User: How does a nanobody grip a largely helical surface where leucines and a valine lie among small polar side chains and positively charged arginines? The target is a STAS domain-containing protein from an unclassified Streptomyces.

Target: MSYDQPRIEVLLDQDEVRVVVLSGEFDIDNVEPVREVLTAAARDGVRRVVDVTRLVFADSSLLTTLLASRRDGPLVLAGPVPPQFAQLLRLSSAESVLEIAPTLDDARSFRPSPRRDP

Starting nanobody: QVQLVESGGGLVQAGGSLRLSCAASRSDVRLVLMGWYRQAPGKQRELVADILNIGFTNYADSVKGRFTIARDNAKNTAYLQMNSLKPEDTAVYYCNALDVRDGGRDLWGQGTQVTVSS

Predicted complex (target, then binder):
Amino acid sequence: MSYDQPRIEVLLDQDEVRVVVLSGEFDIDNVEPVREVLTAAARDGVRRVVDVTRLVFADSSLLTTLLASRRDGPLVLAGPVPPQFAQLLRLSSAESVLEIAPTLDDARSFRPSPRRDP
Amino acid sequence: QVQLVESGGGLVQAGGSLRLSCAASRSDVRLVLMGWYRQAPGKQRELVADILNIGFTNYADSVKGRFTIARDNAKNTAYLQMNSLKPEDTAVYYCNALDVRDGGRDLWGQGTQVTVSS
């Protein structure tokens, strides 16, 4: 039961950054809580960092959840991105639209550029 | 610049079917994700289905087995086939897409009404 279990850990806010750590395997059956914690963080007005370094497996449902969450505000992934998820990002071209920092510390320091208005 | 053009809504009896279409107005977009959201009166907008450019799909629990999303990447068009419609499916349906250009840009349609009469 150890590494297969999905875990979502929400770290205490530090410097107005909320870190969400994803561990284990994610798919459609367990991804909704990820959406919920990311939505709550956006409503609280904190900068959001998702630590993906402990993912064992993630399918398209996690990826689309992360992509959709960008609508609520900036989101930064903290790497290194595990190889399986990195390949999903490359195949879908999602790495062109997701901000990915090399480490958690880099992600905590990241300040996204203002987006141009439509 | 880029607009999503929706079509296919309307009035249908319970048990019936409708097919929604959503096409980007320009050919020079690269859409990572296309999808449909819906909003009924007095309720929050909710995801119905989405589909990645590489073909993976996700569905809300309430529509699984009844709705099918597909896309034609060459035409930058998504389709939502809605079968076995219920009065609960009554809502305005909005097309959504994420274009990779300019660091990621969310596009929304104007919405199309779907009304399912009992």
């Amino acid at each position: 039961m150890s590494y297969d279990q999905p875990r979502i850990e929400v770290l205490l806010d530090q410097d107005e950054v909320r870190v969400v750590v994803l561990s284990g395997e994610f798919d459609i059956d367990n991804v909704e809580p990820v959406r919920e914690v990311l939505t709550a963080a956006a409503r609280d007005g904190v900068r959001r960092v998702v630590d993906v370094t402990r993912l064992v497996f993630a399918d398209s449902s996690l990826l689309t959840t992360l992509l959709a969450s960008r609508r609520d505000g900036p989101l930064v992934l903290a790497g290194p991105v595990p190889p399986q998820f990195a390949q999903l990002l490359r195949l879908s071209s999602a790495e062109s639209v997701l901000e990915i920092a090399p480490t958690l510390d880099d992600a905590r320091s990241f300040r996204p550029s203002p987006r141009r208005d439509p | 610049q880029v607009q999503l053009v929706e079509s296919g809504g309307g009035l249908v009896q319970a048990g019936g079917s409708l097919r929604l279409s959503c096409a980007a107005s320009r050919s020079d977009v690269r859409l990572v994700l296309m999808g449909w959201y819906r909003q009924a009166p007095g309720k929050q907008r909710e995801l119905v289905a989405d589909i990645l450019n590489i073909g993976f799909t996700n569905y809300a629990d309430s529509v699984k087995g009844r709705f099918t999303i597909a896309r034609d990447n060459a035409k930058n068009t998504a389709y939502l086939q809605m079968n076995s419609l219920k009065p609960e499916d009554t809502a305005v349906y909005y097309c959504n897409a994420l274009d990779v250009r300019d660091g990621g840009r969310d596009l929304w349609g104007q919405g199309t009404q779907v009304t399912v009469s009992s």

Reply: It has to cover the greasy groups while leaving the polar ones with partners or water. All structures and outcomes here come from computation, not measurement. Each candidate is compared with the parent sequence, the best design so far, and numbering runs sequentially along each chain instead of following an antibody scheme.

User: What happens with leucine in place of Ile54 and tyrosine in place of Asp106?

Reply: This candidate is predicted to bind far worse, so the parent sequence stays. Ile54, in the CDR2 loop, rests against target Leu91 and Ser92, while Asp106, in CDR3, forms a salt bridge with target Arg71. With both swaps the nanobody cannot be placed reliably, and neither can be blamed alone.

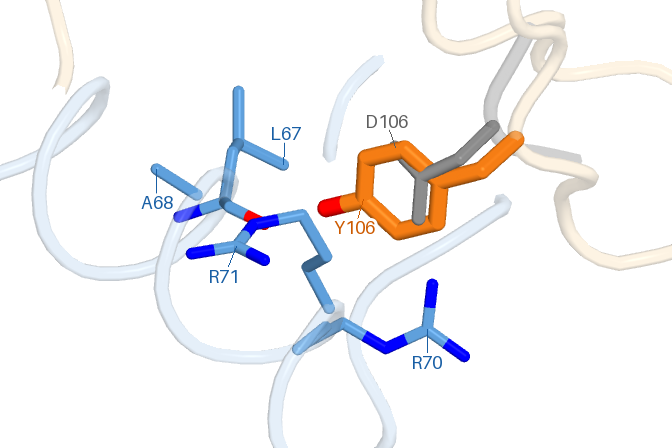
Tyrosine in place of Asp106 near target Leu67, Ala68, Arg70 and Arg71, with the old side chain gray, the new one orange and target residues blue. Here and below, any dashes link polar atoms that lie close in one sampled model; the discussion ignores those that don't recur across predictions.

User: And glutamine in place of Asn58, with aspartate in place of Asn96?

Reply: The modelled interface improves, and both swaps enter the parent sequence. At position 96 in CDR3, a hydrogen bond to target Arg71 becomes a salt bridge. In CDR2, Gln58 leans on target Thr64, whereas asparagine hydrogen-bonded to it and touched target Ser61. The new charge pair is a plausible cause, though the swaps are not separated.

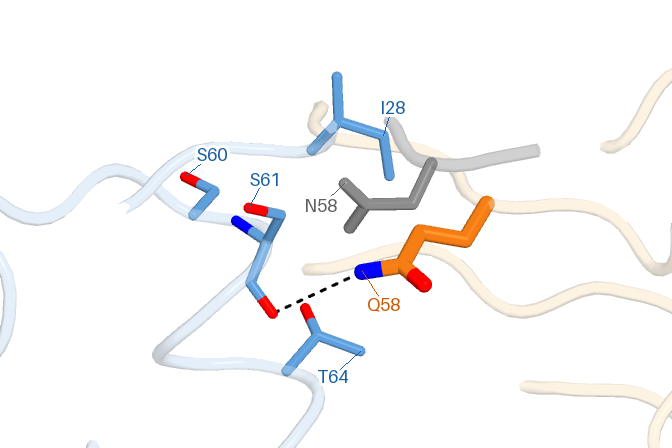
Glutamine in place of Asn58, with target Ile28, Ser60, Ser61 and Thr64.

User: What about tyrosine in place of Val32?

Reply: It scores far below the parent sequence and is dropped. This CDR1 valine sits against target Ser93, and with tyrosine no dependable binding arrangement emerges. The ring may be too large for the space.

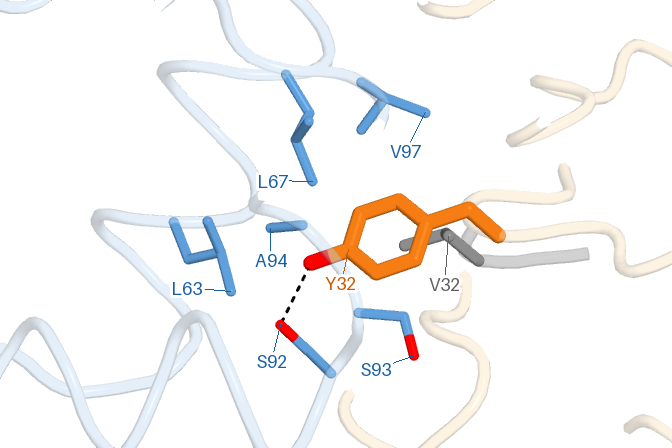
Tyrosine in place of Val32, with target Leu63, Leu67, Ser92, Ser93, Ala94 and Val97.

User: How does serine in place of Phe56 fare?

Reply: It is expected to be a weaker binder, so phenylalanine stays. The CDR2 ring covers target Ser60 and Ser61. Serine offers a hydrogen bond to Ser60, but binder Val32 and Val100 lose contact with target Ser93 and Ser96, respectively. The bond apparently cannot repay the lost packing.

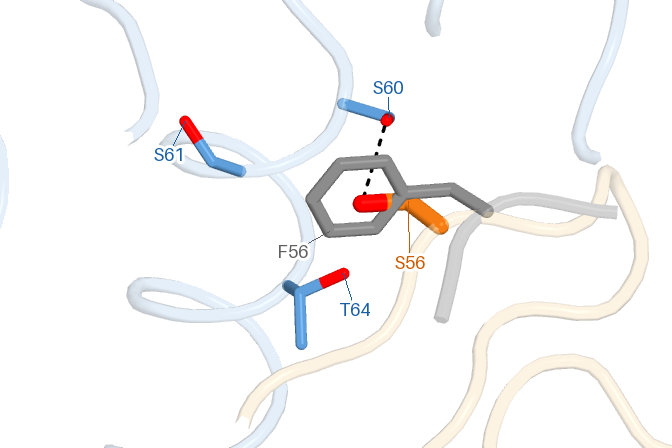
Serine in place of Phe56, with target Ser60, Ser61 and Thr64.

User: What does tyrosine in place of Asp106 do alone?

Reply: It is predicted to bind better and joins the parent sequence. The aspartate, by now paired with target Arg70, gives way to a ring that lies against target Arg70 and Arg71 and hydrogen-bonds to the backbone of target Leu67. Binder Gly104 also gains a backbone hydrogen bond to Arg70. Aromatic rings suit arginine's flat, charged end, which may explain the gain. Suspicion for the earlier paired loss now falls on leucine at 54, although that parent sequence differed.

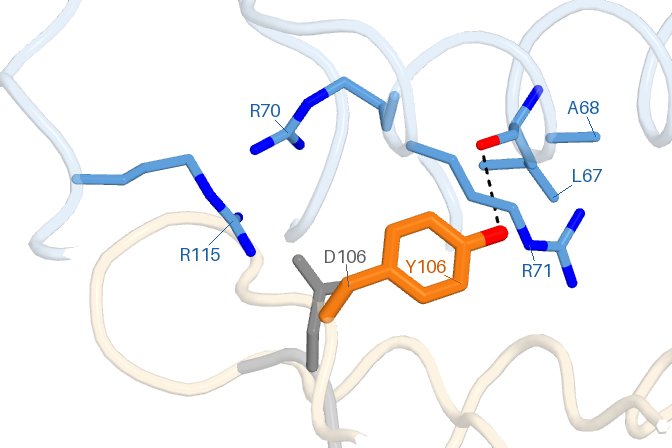
Tyrosine in place of Asp106, with target Leu67, Ala68, Arg70, Arg71 and Arg115.

User: And leucine in place of Gly104?

Reply: The swap is predicted to be tolerated, with no clear gain, and is not kept. This CDR3 position retains its backbone hydrogen bond to target Arg70. Leucine adds contact with target Glu99 while binder Val100 loses target Val97, perhaps an even trade.

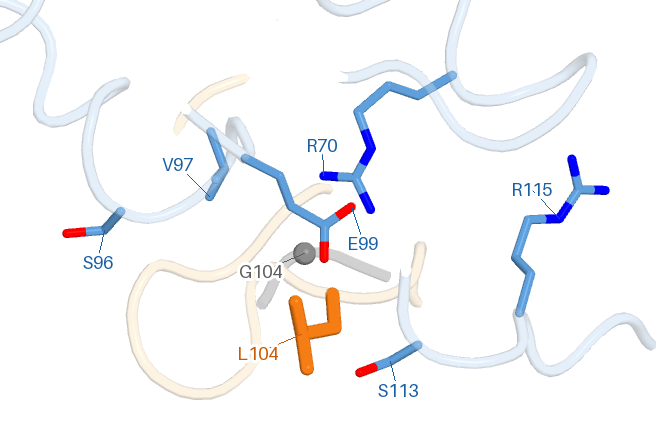
Leucine in place of Gly104, with target Arg70, Ser96, Val97 and Glu99.

User: What about serine in place of Arg105?

Reply: It scores about level with the parent sequence, which stays. Arg105 in CDR3 lies near target Arg116, positive beside positive, whereas serine makes no lasting contact. Any repulsion removed seems to matter little.

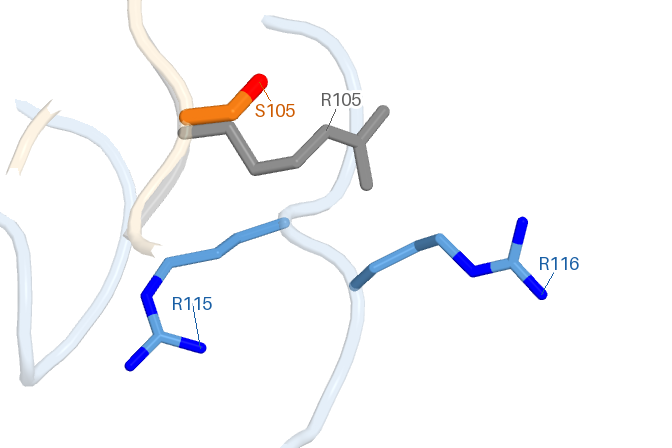
Serine in place of Arg105, with target Arg115 and Arg116.

User: What follows from alanine in place of Leu52?

Reply: The modelled interface deteriorates sharply, so leucine is retained. From CDR2 it presses against target Leu63, while alanine only grazes target Thr64. Binder Leu98 also loses its hold on target Leu67. Shortening the side chain probably leaves a gap in the hydrophobic contact.

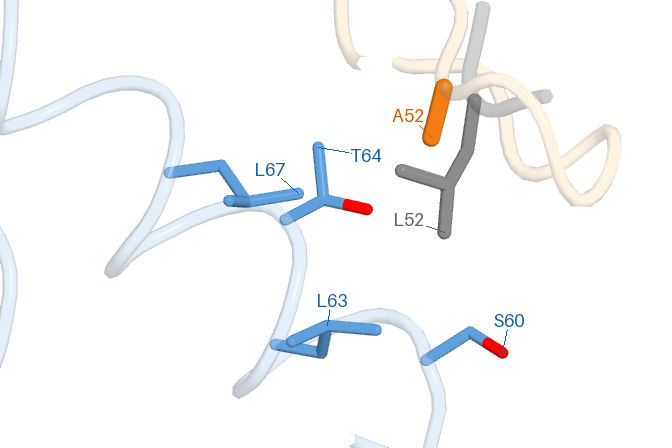
Alanine in place of Leu52, with target Ser60, Leu63, Thr64 and Leu67.

User: How about histidine in place of Gln58, together with glutamine in place of Asp96?

Reply: This candidate is expected to be a much weaker binder and is set aside. In the parent sequence, Gln58 merely brushes target Thr64, while Asp96 forms the salt bridge to target Arg71. The candidate has no trustworthy placement. Losing the charge is a reasonable suspect, but histidine could contribute.

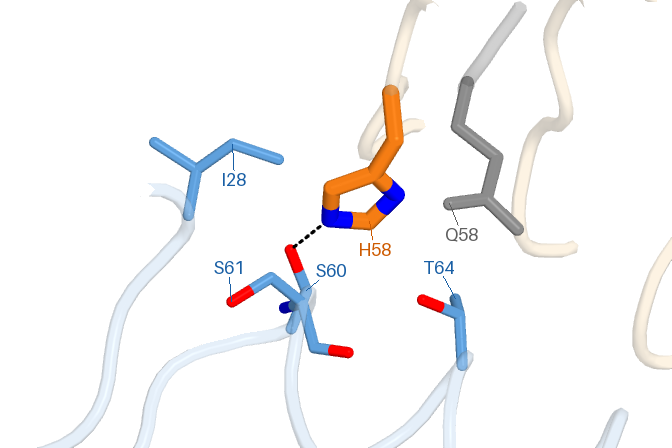
Histidine in place of Gln58, with target Ile28, Ser60, Ser61 and Thr64.

User: And valine in place of Gly104?

Reply: That is predicted to be very damaging, and glycine stays. Valine touches target Val97 but loses the backbone hydrogen bond to target Arg70, and binder Tyr106 shifts its hydrogen bond from the backbone of target Leu67 to that of Arg70. Since leucine is tolerated, size alone is an unlikely cause. Valine branches right beside the backbone, which may distort the loop.

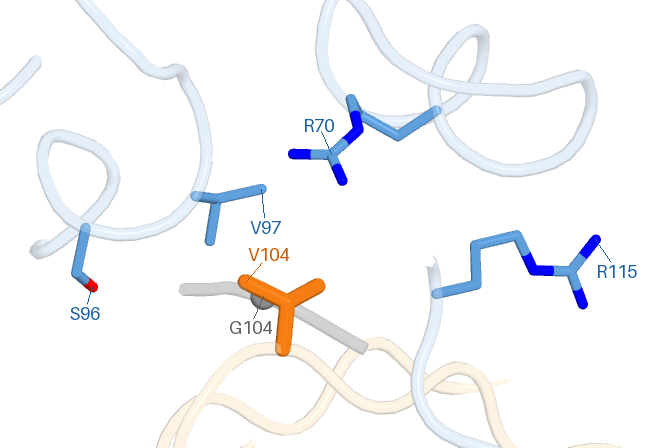
Valine in place of Gly104, with target Arg70, Ser96, Val97 and Arg115.

User: What does arginine in place of Tyr106 do?

Reply: It scores far below the parent sequence and is discarded. Arginine still lies against target Arg71 and hydrogen-bonds to its backbone, but tyrosine's contacts with target Leu67 and Arg70 are gone. It also brings a positive charge close to Arg71, so repulsion probably adds to the loss.

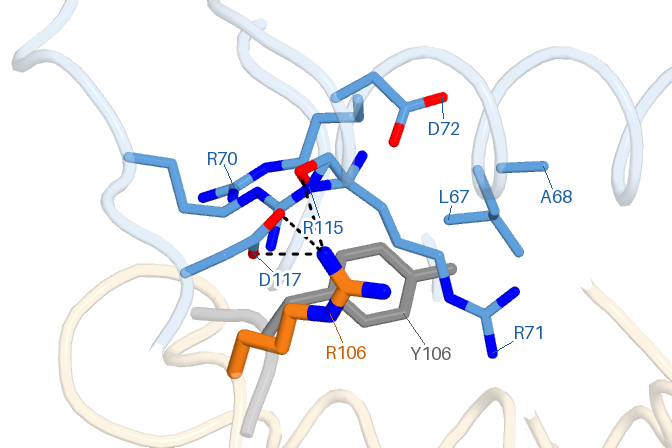
Arginine in place of Tyr106, with target Leu67, Ala68, Arg70, Arg71 and Asp72.

User: And proline in place of Val32?

Reply: The candidate is predicted to bind far worse, so valine remains. In the current parent sequence it meets target Val97, whereas proline meets target Ser93. A hydrophobic pairing is lost, and proline's rigid backbone may also reshape CDR1.

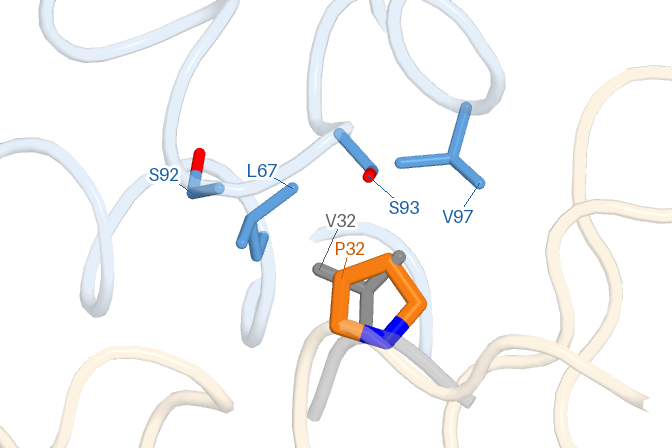
Proline in place of Val32, with target Leu67, Ser92, Ser93 and Val97.

User: How does glutamine in place of Arg105 fare?

Reply: The modelled interface neither improves nor deteriorates appreciably, and the swap is not adopted. Glutamine replaces the like-charge encounter with a hydrogen bond to the backbone of target Arg116. Together with the serine result, this suggests the position contributes little.

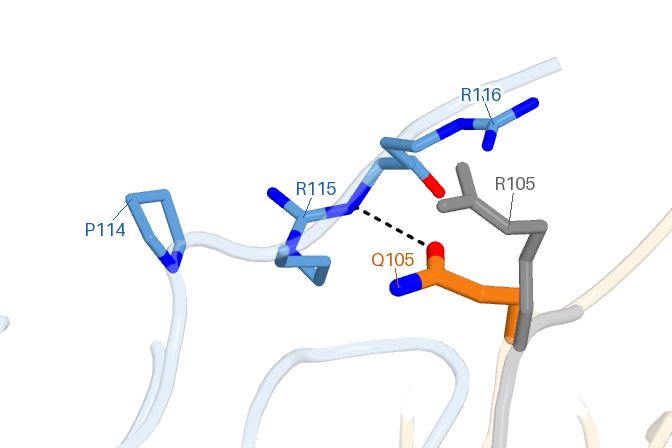
Glutamine in place of Arg105, with target Pro114, Arg115 and Arg116.

User: What about lysine in place of Val32?

Reply: A much weaker binder is expected, and the parent sequence stands. Valine's contact with target Val97 gives way to a complex too uncertain to interpret. A long, charged side chain presumably fits poorly beside that nonpolar partner.

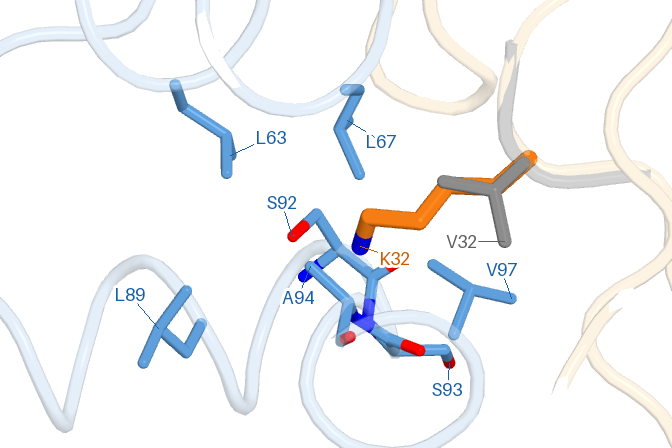
Lysine in place of Val32, laid onto the earlier design's pose, with target Leu63, Leu67, Leu89, Ser93 and Val97.

User: And glutamate in place of Asp96?

Reply: It is predicted to bind worse, so aspartate stays. The salt bridge to target Arg71 survives and binder Tyr106 gains a hydrogen bond to target Arg70, but binder Leu33 comes away from target Leu67 and Ala68. With the charge unchanged, the extra length probably disturbs nearby packing.

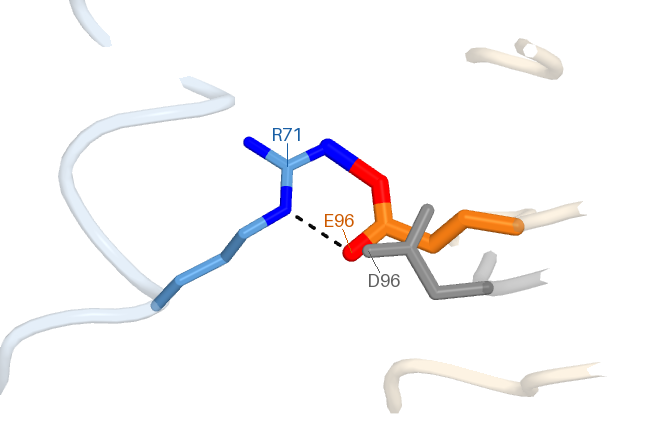
Glutamate in place of Asp96, with target Arg71.

User: What happens with histidine in place of Leu98 and serine in place of Gly103?

Reply: This CDR3 pair scores below the parent sequence, and neither swap is kept. Leu98 nestles against target Leu67 and Val97. Histidine keeps the Val97 contact but trades packing against Leu67 for a hydrogen bond to its backbone, while binder Tyr106 loses its own bond there and its contact with target Arg70. Position 103 only skims the target either way, so histidine is the likelier cause, though it is not isolated.

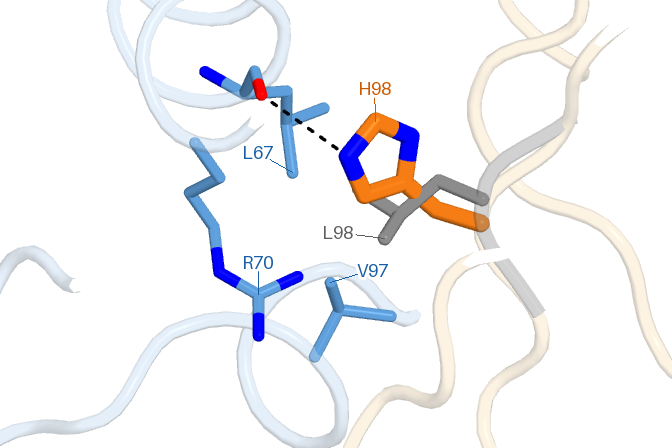
Histidine in place of Leu98, with target Leu67, Arg70 and Val97.

User: How about phenylalanine in place of Leu31?

Reply: The swap is predicted to be advantageous and enters the parent sequence. Neither side chain at this CDR1 position touches the target consistently, so the contacts do not explain the gain.

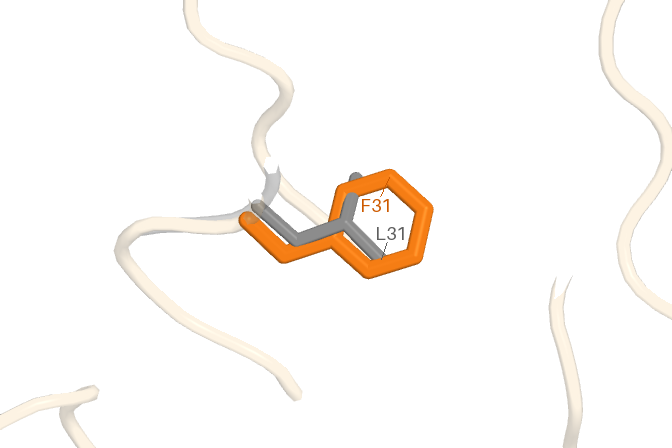
Phenylalanine in place of Leu31, with no target residue near enough to draw.

User: And threonine in place of Phe56?

Reply: The modelled interface deteriorates, and phenylalanine is retained. Its ring spans target Ser60, Ser61 and Thr64, while threonine touches and hydrogen-bonds to Ser60 alone. As with serine, broad coverage seems worth more than a polar bond.

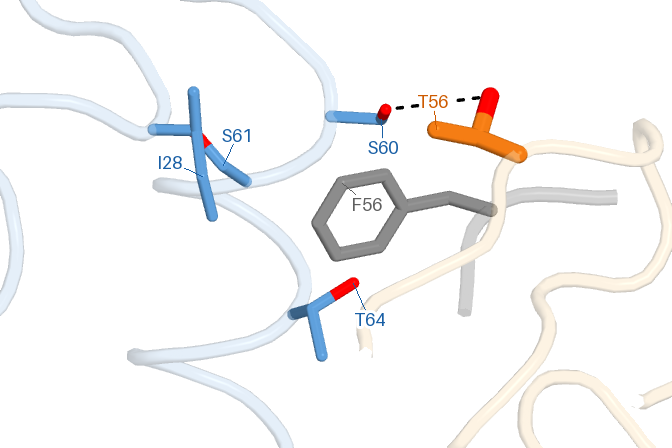
Threonine in place of Phe56, with target Ile28, Ser60, Ser61 and Thr64.

User: What does threonine in place of Arg30 do?

Reply: It scores about the same as the parent sequence and is not carried forward. Arg30 in CDR1 hydrogen-bonds to target Ser93, while threonine finds no regular partner. That bond appears dispensable, perhaps because water can replace it.

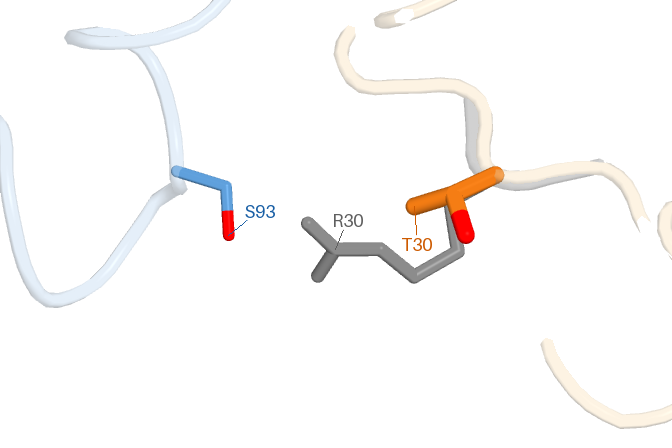
Threonine in place of Arg30, with target Ser93.

User: Which design is best overall?

Reply: It carries phenylalanine in place of Leu31, glutamine in place of Asn58, aspartate in place of Asn96 and tyrosine in place of Asp106. It is predicted to bind far better than the starting nanobody, and its interface is modelled with confidence.

Final sequence: QVQLVESGGGLVQAGGSLRLSCAASRSDVRFVLMGWYRQAPGKQRELVADILNIGFTQYADSVKGRFTIARDNAKNTAYLQMNSLKPEDTAVYYCDALDVRDGGRYLWGQGTQVTVSS

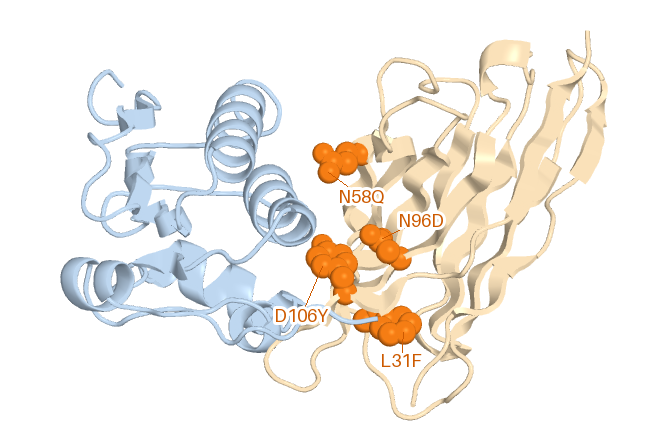
The whole final complex, with the target pale blue, the binder pale orange and side chains that differ from the start as orange spheres.

User: So what does this target want from a binder?

Reply: Around target Arg70 and Arg71, the predictions favor a short acid at binder position 96 and tyrosine at 106. Glutamate at 96 fares worse, as do aspartate and especially arginine at 106. Binder Tyr37 and Asp50 also engage Arg71 in the final model, although no swap tests them.

Over target Leu63, Leu67 and Val97, they favor fitted hydrophobic side chains: the binder's compact Val32, its Leu52 and probably Leu98, with the untested Leu33 and Val100 alongside. Binder Phe56 suits the polar patch of target Ser60, Ser61 and Thr64 better than small hydroxyl side chains do. Phenylalanine at binder position 31 is favored for unexplained reasons, and keeping Ile54 is prudent.

Binder positions 30 and 105 tolerate the polar swaps tried, and 104 accepts glycine or leucine, both of which preserve the backbone bond to target Arg70. The predictions argue against valine at 104, against tyrosine, proline or lysine at 32, and against giving up packing by shrinking 52 or 56.